# Replacing residues in a nanobody against excinuclease ABC subunit C

The target, excinuclease ABC subunit C from Actinomycetes (possibly a single domain of it): MAFVYILECSDGSLYTGSTDRDVEHRVWQHNHDDAWAANHTRRHRPVNLVWCASVPDAGRAFALEKQIQGWSRAKKLALIDGRLEDLPALSRSRSGQTP

The starting nanobody, 121 residues long: QVQLVESGGGSVQAGGSLRLSCAASGYLENIAYVAWFRQAPGKGDERVAVILIQVGLTNYADSVKGRFTISQDNAKNTVYLQMNSLKPEDTALYYCASEELGSTSDGDLNWGQGTQVTVSS

Here is the predicted structure of the unmutated complex.
């Protein structure tokens, strides 16, 4: 069991990560542990957990983490707000759509 | 690239049920999400339902909440849309789309061809 999560940083930026450990402890590390926090989260403390979800294993967590990292802010906010139906409409234009 | 094929459409009386299938040519484990859309005659596309494949989270348009259920079967690489309590206004071409893991944020979705649903009063 692993987790993918999104943090909101003090500057309003969104940080996406994954962990095979307890998410709450990972958030604590971001806020308090200079050795284990990411550079971005350490520089923009406090950070708050705004979304998380479990996946079967660490490899799938990493793949999903990388996909979400590539999403626009609007698409990440749709995920955070539970507006999942907005994900396709917030991707790039539908110029190549099929009939 | 993943190909999507919809099936299960047809004609049904109001109050009836249908189950649509969105069969993927590859593994669902390589897909971030699948969404169902519909297009009624003379109207634009409407978002219907979304499932995040890797985590199983779902959401629905307000117009279908409580009546439609999206689900996945990883063994069959298929996403379903169970449609209950159908109304004439649910008449539309229903189609699915997916975003693959590893795609860029600027990539196009993979779209299916669609399956027609007709609900008679």
């Amino acid at each position: 069991m692993a987790f993918v999560y999104i943090l909101e940083c003090s500057d309003g930026s969104l940080y996406t990560g994954s962990t095979d450990r307890d998410v709450e402890h990972r958030v604590w590390q971001h806020n308090h542990d200079d050795a284990w926090a990411a550079n971005h989260t350490r520089r923009h403390r406090p950070v708050n957990l705004v979304w998380c979800a479990s996946v079967p294993d660490a490899g799938r967590a990493f793949a999903l983490e990388k996909q979400i990292q590539g999403w626009s802010r609007a698409k990440k906010l749709a995920l955070i707000d539970g507006r999942l139906e907005d994900l396709p409409a917030l991707s790039r234009s539908r110029s190549g759509q099929t009939p | 690239q993943v190909q999507l094929v919809e099936s299960g459409g047809g004609s049904v009386q109001a109050g009836g049920s249908l189950r649509l299938s969105c069969a993927a040519s590859g593994y669902l484990e390589n897909i971030a999400y699948v969404a169902w859309f519909r297009q009624a005659p003379g109207k634009g596309d409407e978002r219907v339902a979304v499932i995040l494949i890797q985590v199983g989270l779902t959401n629905y348009a307000d117009s279908v909440k409580g009546r439609f259920t999206i689900s996945q079967d990883n063994a069959k690489n298929t996403v379903y849309l169970q449609m209950n309590s159908l109304k004439p206004e649910d008449t539309a071409l229903y189609y699915c789309a997916s975003e693959e893991l590893g795609s860029t944020s600027d990539g196009d979705l993979n779209w299916g061809q669609g399956t027609q649903v007709t609900v008679s009063s």

The site on the target combines a helical face (R60, A63, L64, Q67), a strand around A53, the neighboring W71 and K75, and a stretch from G82 onward that includes L84, E85, D86, L87 and P88. It offers both nonpolar surface and hydrogen-bonding groups. Initially, the nanobody's CDR1 lies against target R60, W71 and P88, its CDR2 against A53 and L84, and its CDR3 around Q67.

All structures and binding changes here come from a calculation that scores predicted interfaces, and none is measured. Each step makes replacements in the parent, the best design so far. Numbering runs sequentially along each chain and follows no antibody scheme.

Step 1. The binder changes from A to I at position 32 and G to E at position 107. Predicted binding is weaker, so the parent stays. In CDR1, A32 only grazes target Q67, while I32 rests against L64, Q67 and W71. E107 hardly engages. Meanwhile, binder L52 leaves target L84 and binder L101 leaves target Q67, so the new packing may come at the expense of the old.

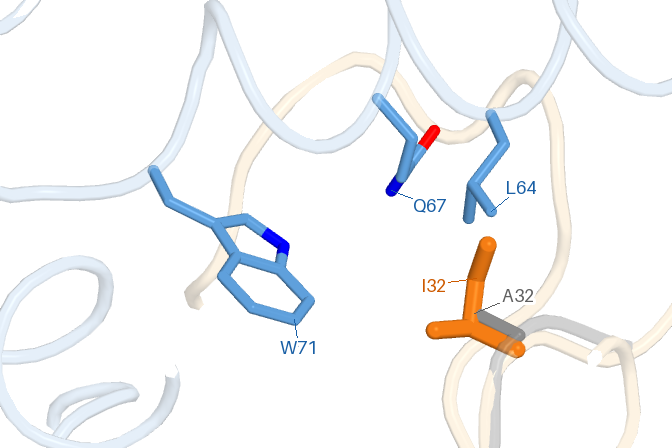
A to I at position 32 near target L64, Q67 and W71, with the old side chain gray, the new one orange and target residues blue. The close-ups each come from a single predicted structure, whose polar contacts are dashed; only those that persist from model to model count as bonds in the text.

Step 2. Y to F at position 33 comes with S to D at position 105. The pair scores below the parent and is dropped. F33 covers target W71, L87 and P88 just as tyrosine does. In CDR3, D105 gives up the serine's hydrogen bond to the backbone of target G70, a possible cost despite some new packing elsewhere.

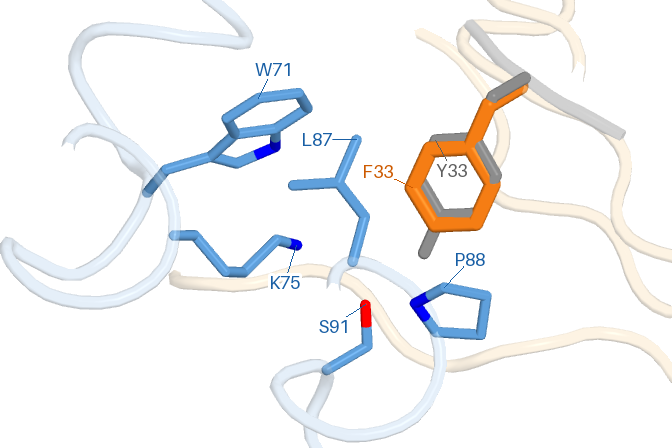
Y to F at position 33, with target W71, L87 and P88.

Step 3. E to D at position 29 accompanies Y to F at position 33. The calculation strongly disfavors this variant, and the parent remains. The ring at 33 again keeps its partners. E29 lies against target R60 and bonds to it through its backbone, whereas the shorter D29 forms a salt bridge instead. That exchange does not obviously explain so large a drop.

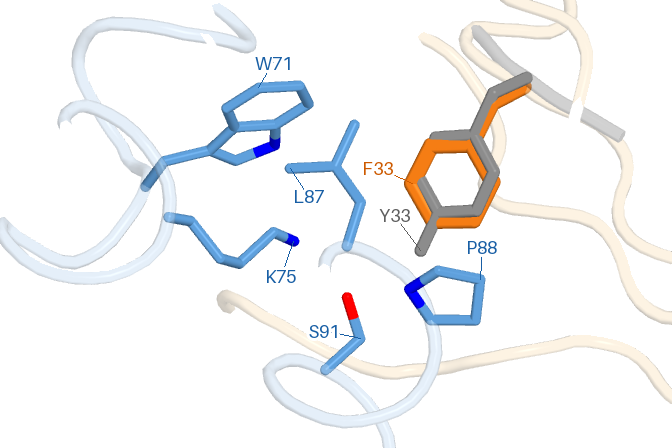
Y to F at position 33, beside target W71, K75 and P88.

Step 4. Y to F at position 33 is paired with V to G at position 50. This design outperforms the parent in silico and takes its place. F33 keeps the same nonpolar patch, while G50 in CDR2 gives up most of valine's contact with target L84 and E85. Binder A35 now meets target P88, and binder L52 moves from target L84 to W51. Removing bulk may let the surfaces settle differently, though neither replacement is tested alone.

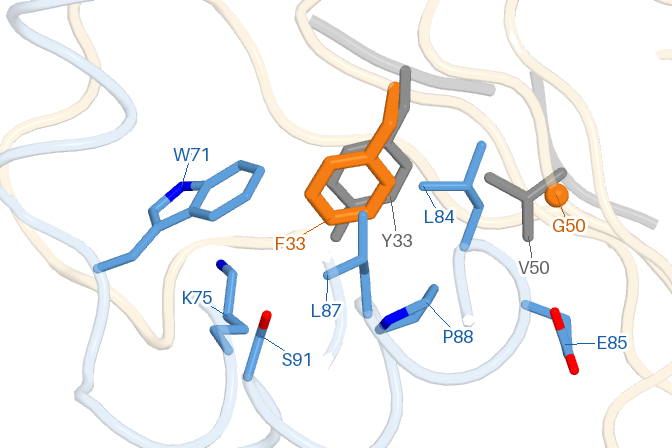
Y to F at position 33 and V to G at position 50, with target W71, L84, E85 and P88.

Step 5. The replacements are N to S at position 59, S to G at position 105 and G to E at position 107. Together they are expected to enhance affinity, and all carry forward. S59 retains asparagine's hydrogen bonds to target E85 and the G82 backbone, and adds one to the L84 backbone. Binder R47 gains bonds to the backbone of target E85, D86 and P88. G105 and E107 make little contact, so a closer fit of the small serine is a plausible but unproven explanation.

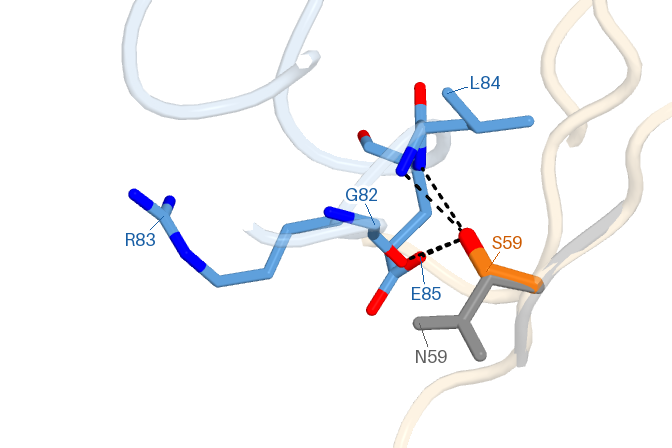
N to S at position 59, with target G82, L84 and E85.

Step 6. V to H at position 55 and S to H at position 103 make predicted binding much weaker, and both are discarded. H55 keeps valine's contact with target A53 and adds a bond to the S54 backbone. H103, however, loses the serine's side-chain bond to target Q67, and binder L101 lifts off target A63 and L64. The loosened hold on that helix may outweigh the gain.

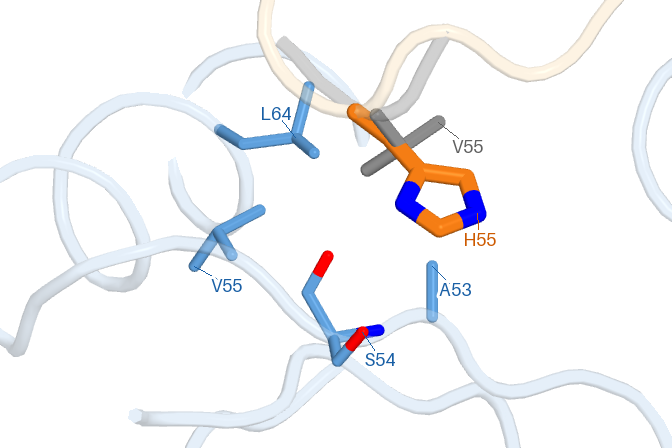
V to H at position 55, near target A53 and S54.

Step 7. With F to W at position 33 and S to M at position 59, the design scores far below the parent, which stays. The calculation cannot place it reliably, so there are no new contacts to read. In the parent, F33 nestles among target W71, K75, L87 and P88. Tryptophan may be too large there, and methionine lacks the hydroxyl that S59 offers the target backbone.

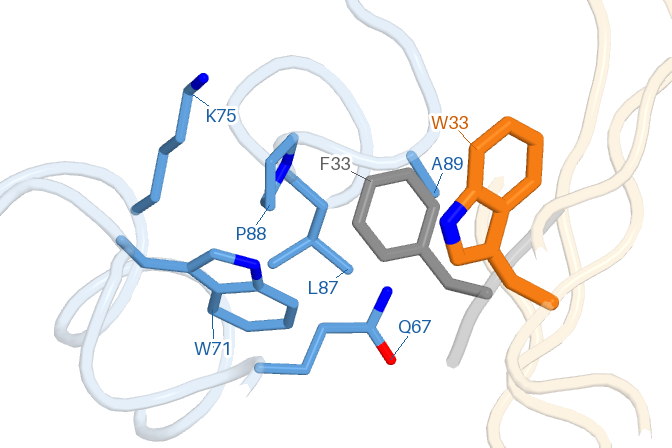
F to W at position 33, with target W71, K75, L87 and P88.

Step 8. Next come A to M at position 35 and V to L at position 55. They are expected to reduce affinity sharply and are not kept. Both reach farther: M35 adds target E85 to its contact with P88, and L55 adds target W51 and L64 to A53. But binder F33 loses target K75 and binder L52 loses target W51, suggesting that the extra bulk displaces neighbors.

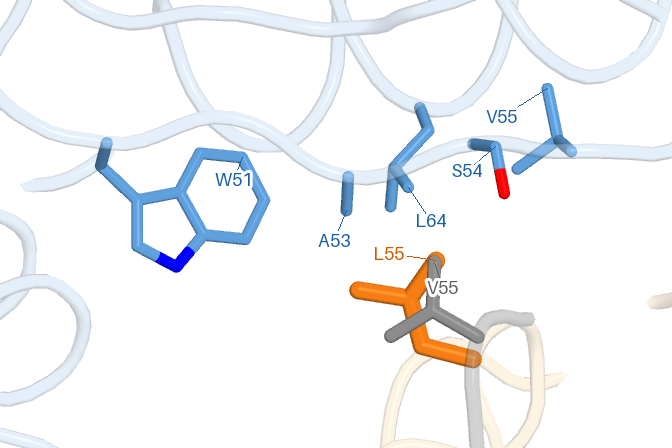
V to L at position 55, with target W51, A53 and L64.

Step 9. F to Y at position 33 and S to N at position 59 restore two starting residues. The result underperforms heavily in silico, leaving the parent in place. No dependable binding geometry emerges. Both residues form contacts in the starting design, so their suitability seems to depend on the surrounding sequence.

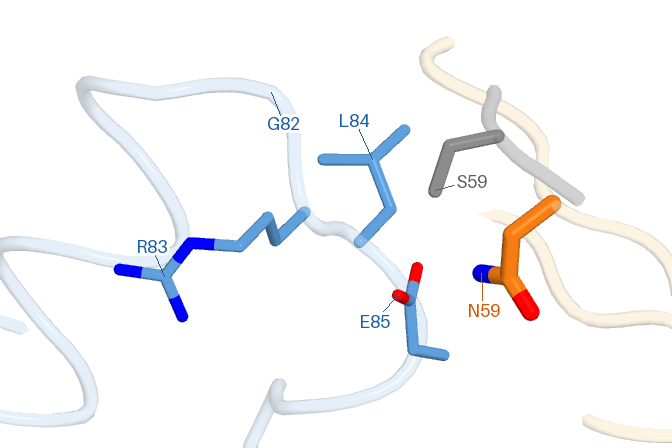
S to N at position 59, near target G82, L84 and E85.

Step 10. CDR3 receives E to S at position 99 and S to G at position 103. Predicted binding falls steeply, and the parent is retained. E99 bonds to target Q67 and W71 and pairs with the positive charge of K75, while S99 keeps only the Q67 bond. G103 holds target Q67 through its backbone alone. Thinning this polar network probably accounts for the loss.

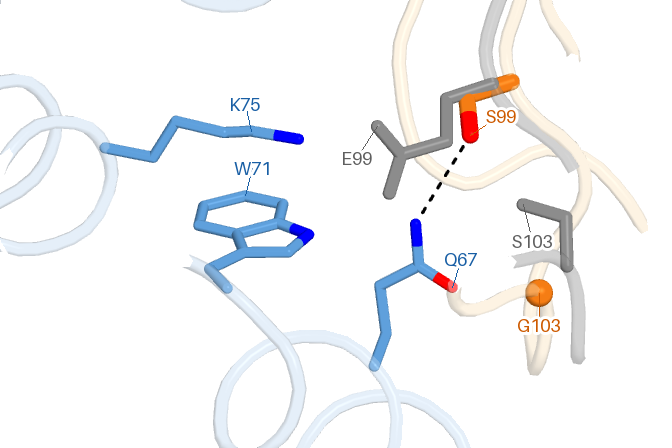
E to S at position 99 and S to G at position 103, with target Q67, W71 and K75.

Step 11. L to F at position 52 joins E to K at position 100. The variant is strongly disfavored by the calculation and set aside. F52 trades target W51 for L64, W71 and L79, while K100 preserves the backbone bond to target Q67. Binder R47 loses its bonds to the backbone of target D86 and P88. Either the larger ring or the reversed charge could be responsible.

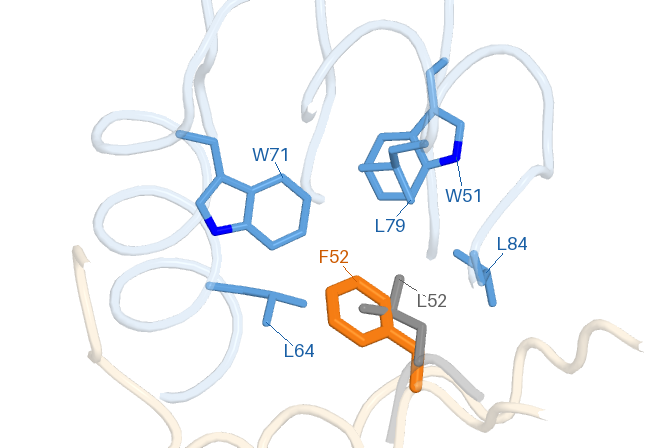
L to F at position 52, among target W51, L64, W71 and L79.

Step 12. Three starting residues return: F to Y at position 33, G to V at position 50 and S to N at position 59. The design scores well below the parent and goes no further. Y33 gains a bond to target S91 but loses K75, V50 presses on target L84, E85 and P88, and N59 lacks the bond to the target L84 backbone. The nanobody shifts and its R47 loses backbone bonds, consistent with the smaller residues allowing a better seat.

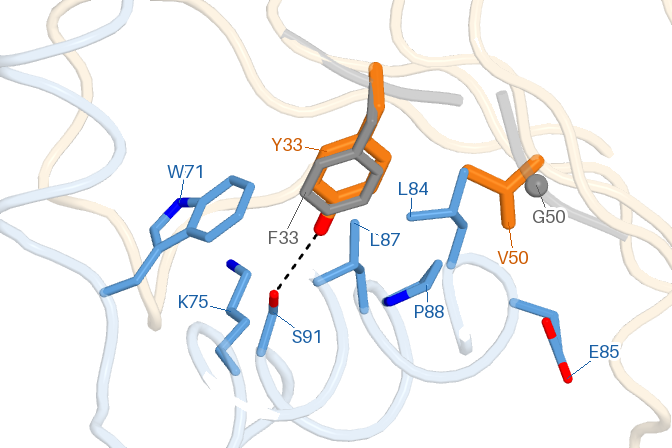
F to Y at position 33 and G to V at position 50, with target L84, E85, P88 and S91.

Step 13. This step combines V to S at position 55, S to L at position 59 and E to F at position 99. Predicted binding is far weaker, so nothing carries forward. The complex is too uncertain to interpret. Each replacement does invert the parent's chemistry, putting a polar group by target A53 and nonpolar groups where target E85 and K75 had polar partners.

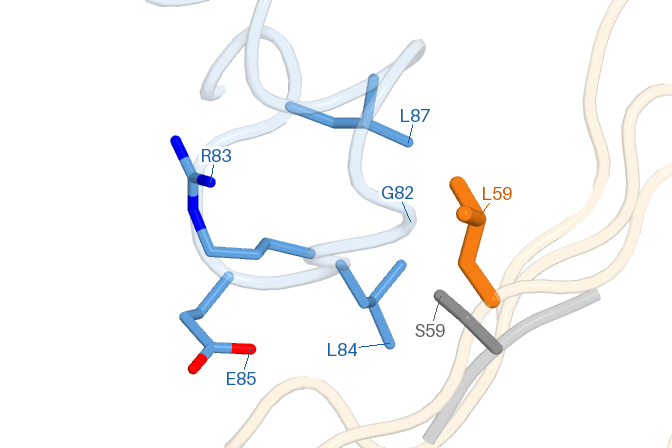
S to L at position 59, near target G82, L84 and E85.

Step 14. The binder takes F to V at position 33, E to I at position 100 and S to A at position 103. A large reduction in affinity is expected, and the parent stands. V33 still touches target W71, L87 and P88 but not K75. I100 keeps the backbone bond to target Q67, whereas A103 loses its bonds to that residue. Binder R47 also lets go of the target backbone, so the damage may be spread across the site.

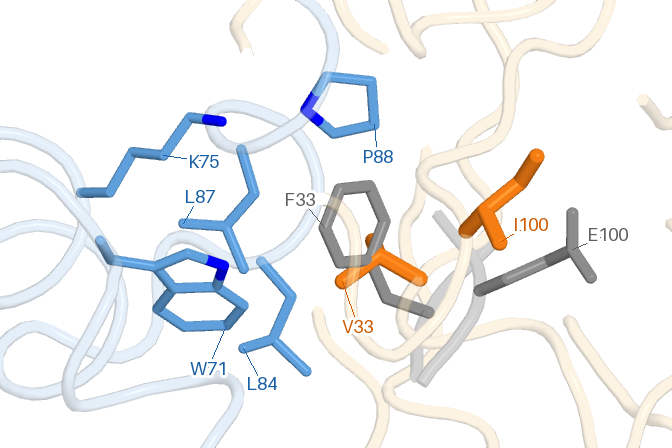
F to V at position 33 and E to I at position 100, with target W71, K75 and P88.

Step 15. A to Y at position 32 is tried with S to Q at position 59. The pair badly underperforms the parent in silico and is dropped. With no trustworthy placement, the cause is open. Tyrosine may crowd target Q67, and glutamine, although polar, may be too long for the serine's place beside target L84.

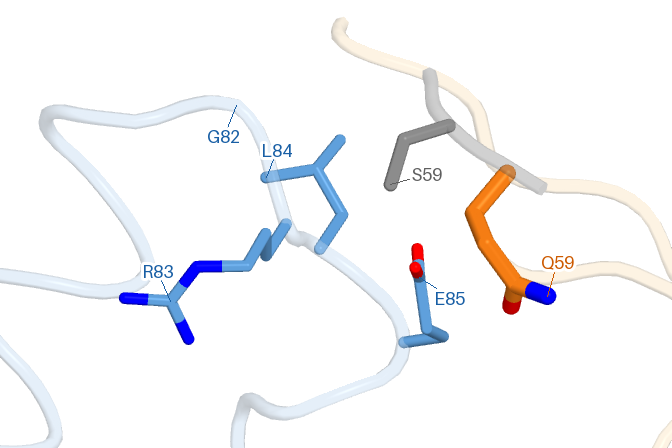
S to Q at position 59, beside target G82, L84 and E85.

Step 16. In CDR2, Q to N at position 54 and T to K at position 58 are disfavored by the calculation, so the parent continues. N54 settles on target R60, which glutamine only brushes, and K58 stays as marginal to target L84 as threonine. Binder R47 loses its bonds to the backbone of target E85, D86 and P88, which may matter more than the local gain.

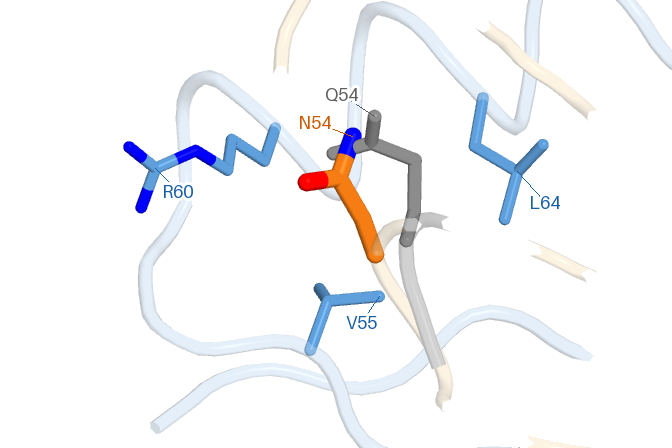
Q to N at position 54, with target V55, R60 and L64.

Step 17. L to F at position 101 comes with T to N at position 104. Predicted binding is stronger, and this becomes the parent. F101 meets the same target residues as leucine (A63, L64 and Q67), and its broad ring may cover that helical face better. Position 104 makes no lasting contact either way, though it could influence loop shape. Binder E100 loses its bond to target Q67, but binder F37 and D45 gain target S91, and R47 reaches the target A89 backbone.

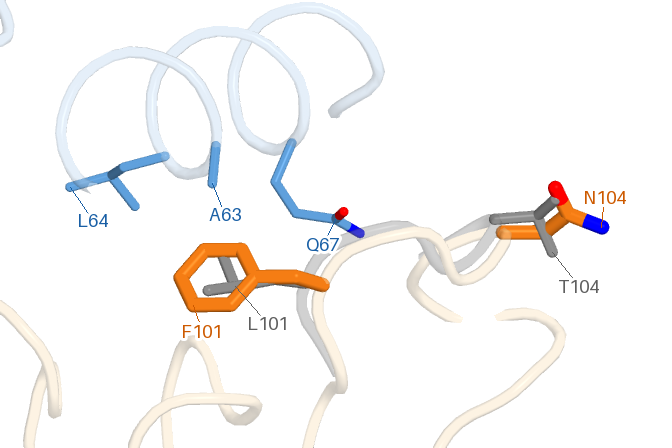
L to F at position 101 and T to N at position 104, with target A63, L64 and Q67.

Step 18. V to A at position 55 and S to N at position 59 score far below the new parent and are not kept. Alanine scarcely reaches target A53, and asparagine again lacks the bond to the target L84 backbone. The framework's recent contacts with target S91 and A89 also disappear, suggesting a change of fit beyond CDR2.

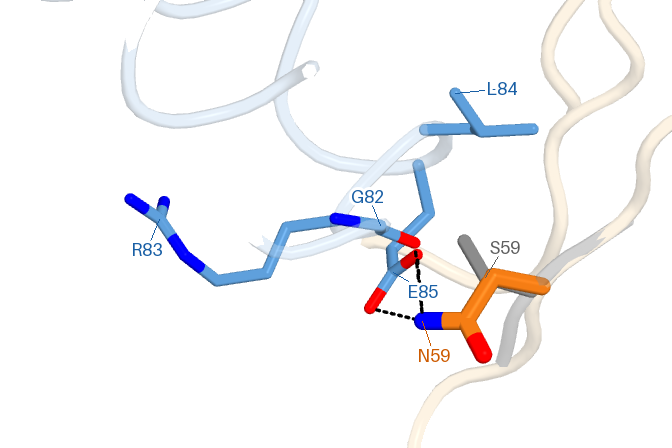
S to N at position 59, with target G82, L84 and E85.

Step 19. F to K at position 33 is combined with G to W at position 105. The calculation disfavors them by a wide margin, and the parent is unchanged. It gives no reliable arrangement of the complex. Lysine would bring positive charge to a largely nonpolar patch beside target K75, while tryptophan could crowd or stiffen CDR3.

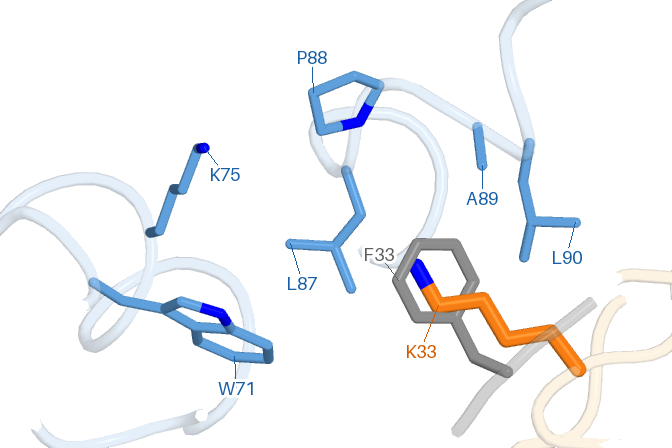
F to K at position 33, near target W71, K75, L87 and P88.

The best design overall comes from step 17: QVQLVESGGGSVQAGGSLRLSCAASGYLENIAFVAWFRQAPGKGDERVAGILIQVGLTSYADSVKGRFTISQDNAKNTVYLQMNSLKPEDTALYYCASEEFGSNGDEDLNWGQGTQVTVSS

It carries F33, G50, S59, F101, N104, G105 and E107. Its modelled interface is confident, and it scores far above the starting nanobody.

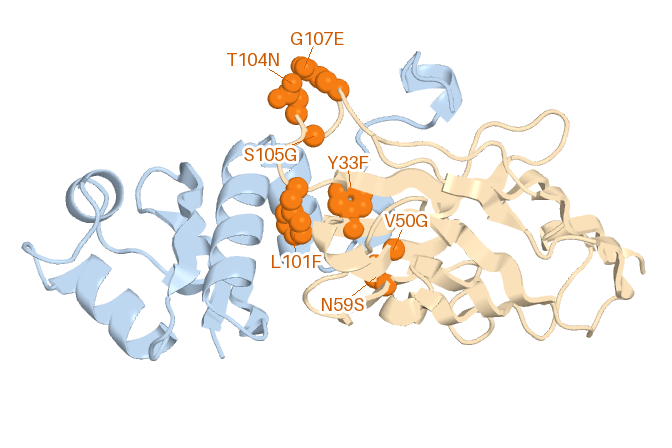
The final complex, with the target pale blue, the binder pale orange and side chains that differ from the start as orange spheres.

For this target, the predictions favor nonpolar rings at binder position 33, against target W71, K75, L87 and P88, and at 101, against target A63, L64 and Q67. They favor small residues facing target L84 and E85: glycine at 50, and serine at 59 to bond with the backbone. A compact valine at 55 suits target A53.

The favored polar contacts come from an acidic residue at binder position 99, which engages target Q67, W71 and K75, and a small hydroxyl at 103 for Q67. The framework contributes too, with binder R47 pairing with target D86 and bonding to the nearby backbone.

The calculation argues against added bulk at binder positions 32, 35, 52, 55 and 59, against stripping the polar groups from 99 and 103, and against new contacts gained at the cost of R47's bonds. Because replacements always come in groups, these preferences are inferences from combinations, and whether any of the designs really binds remains unknown.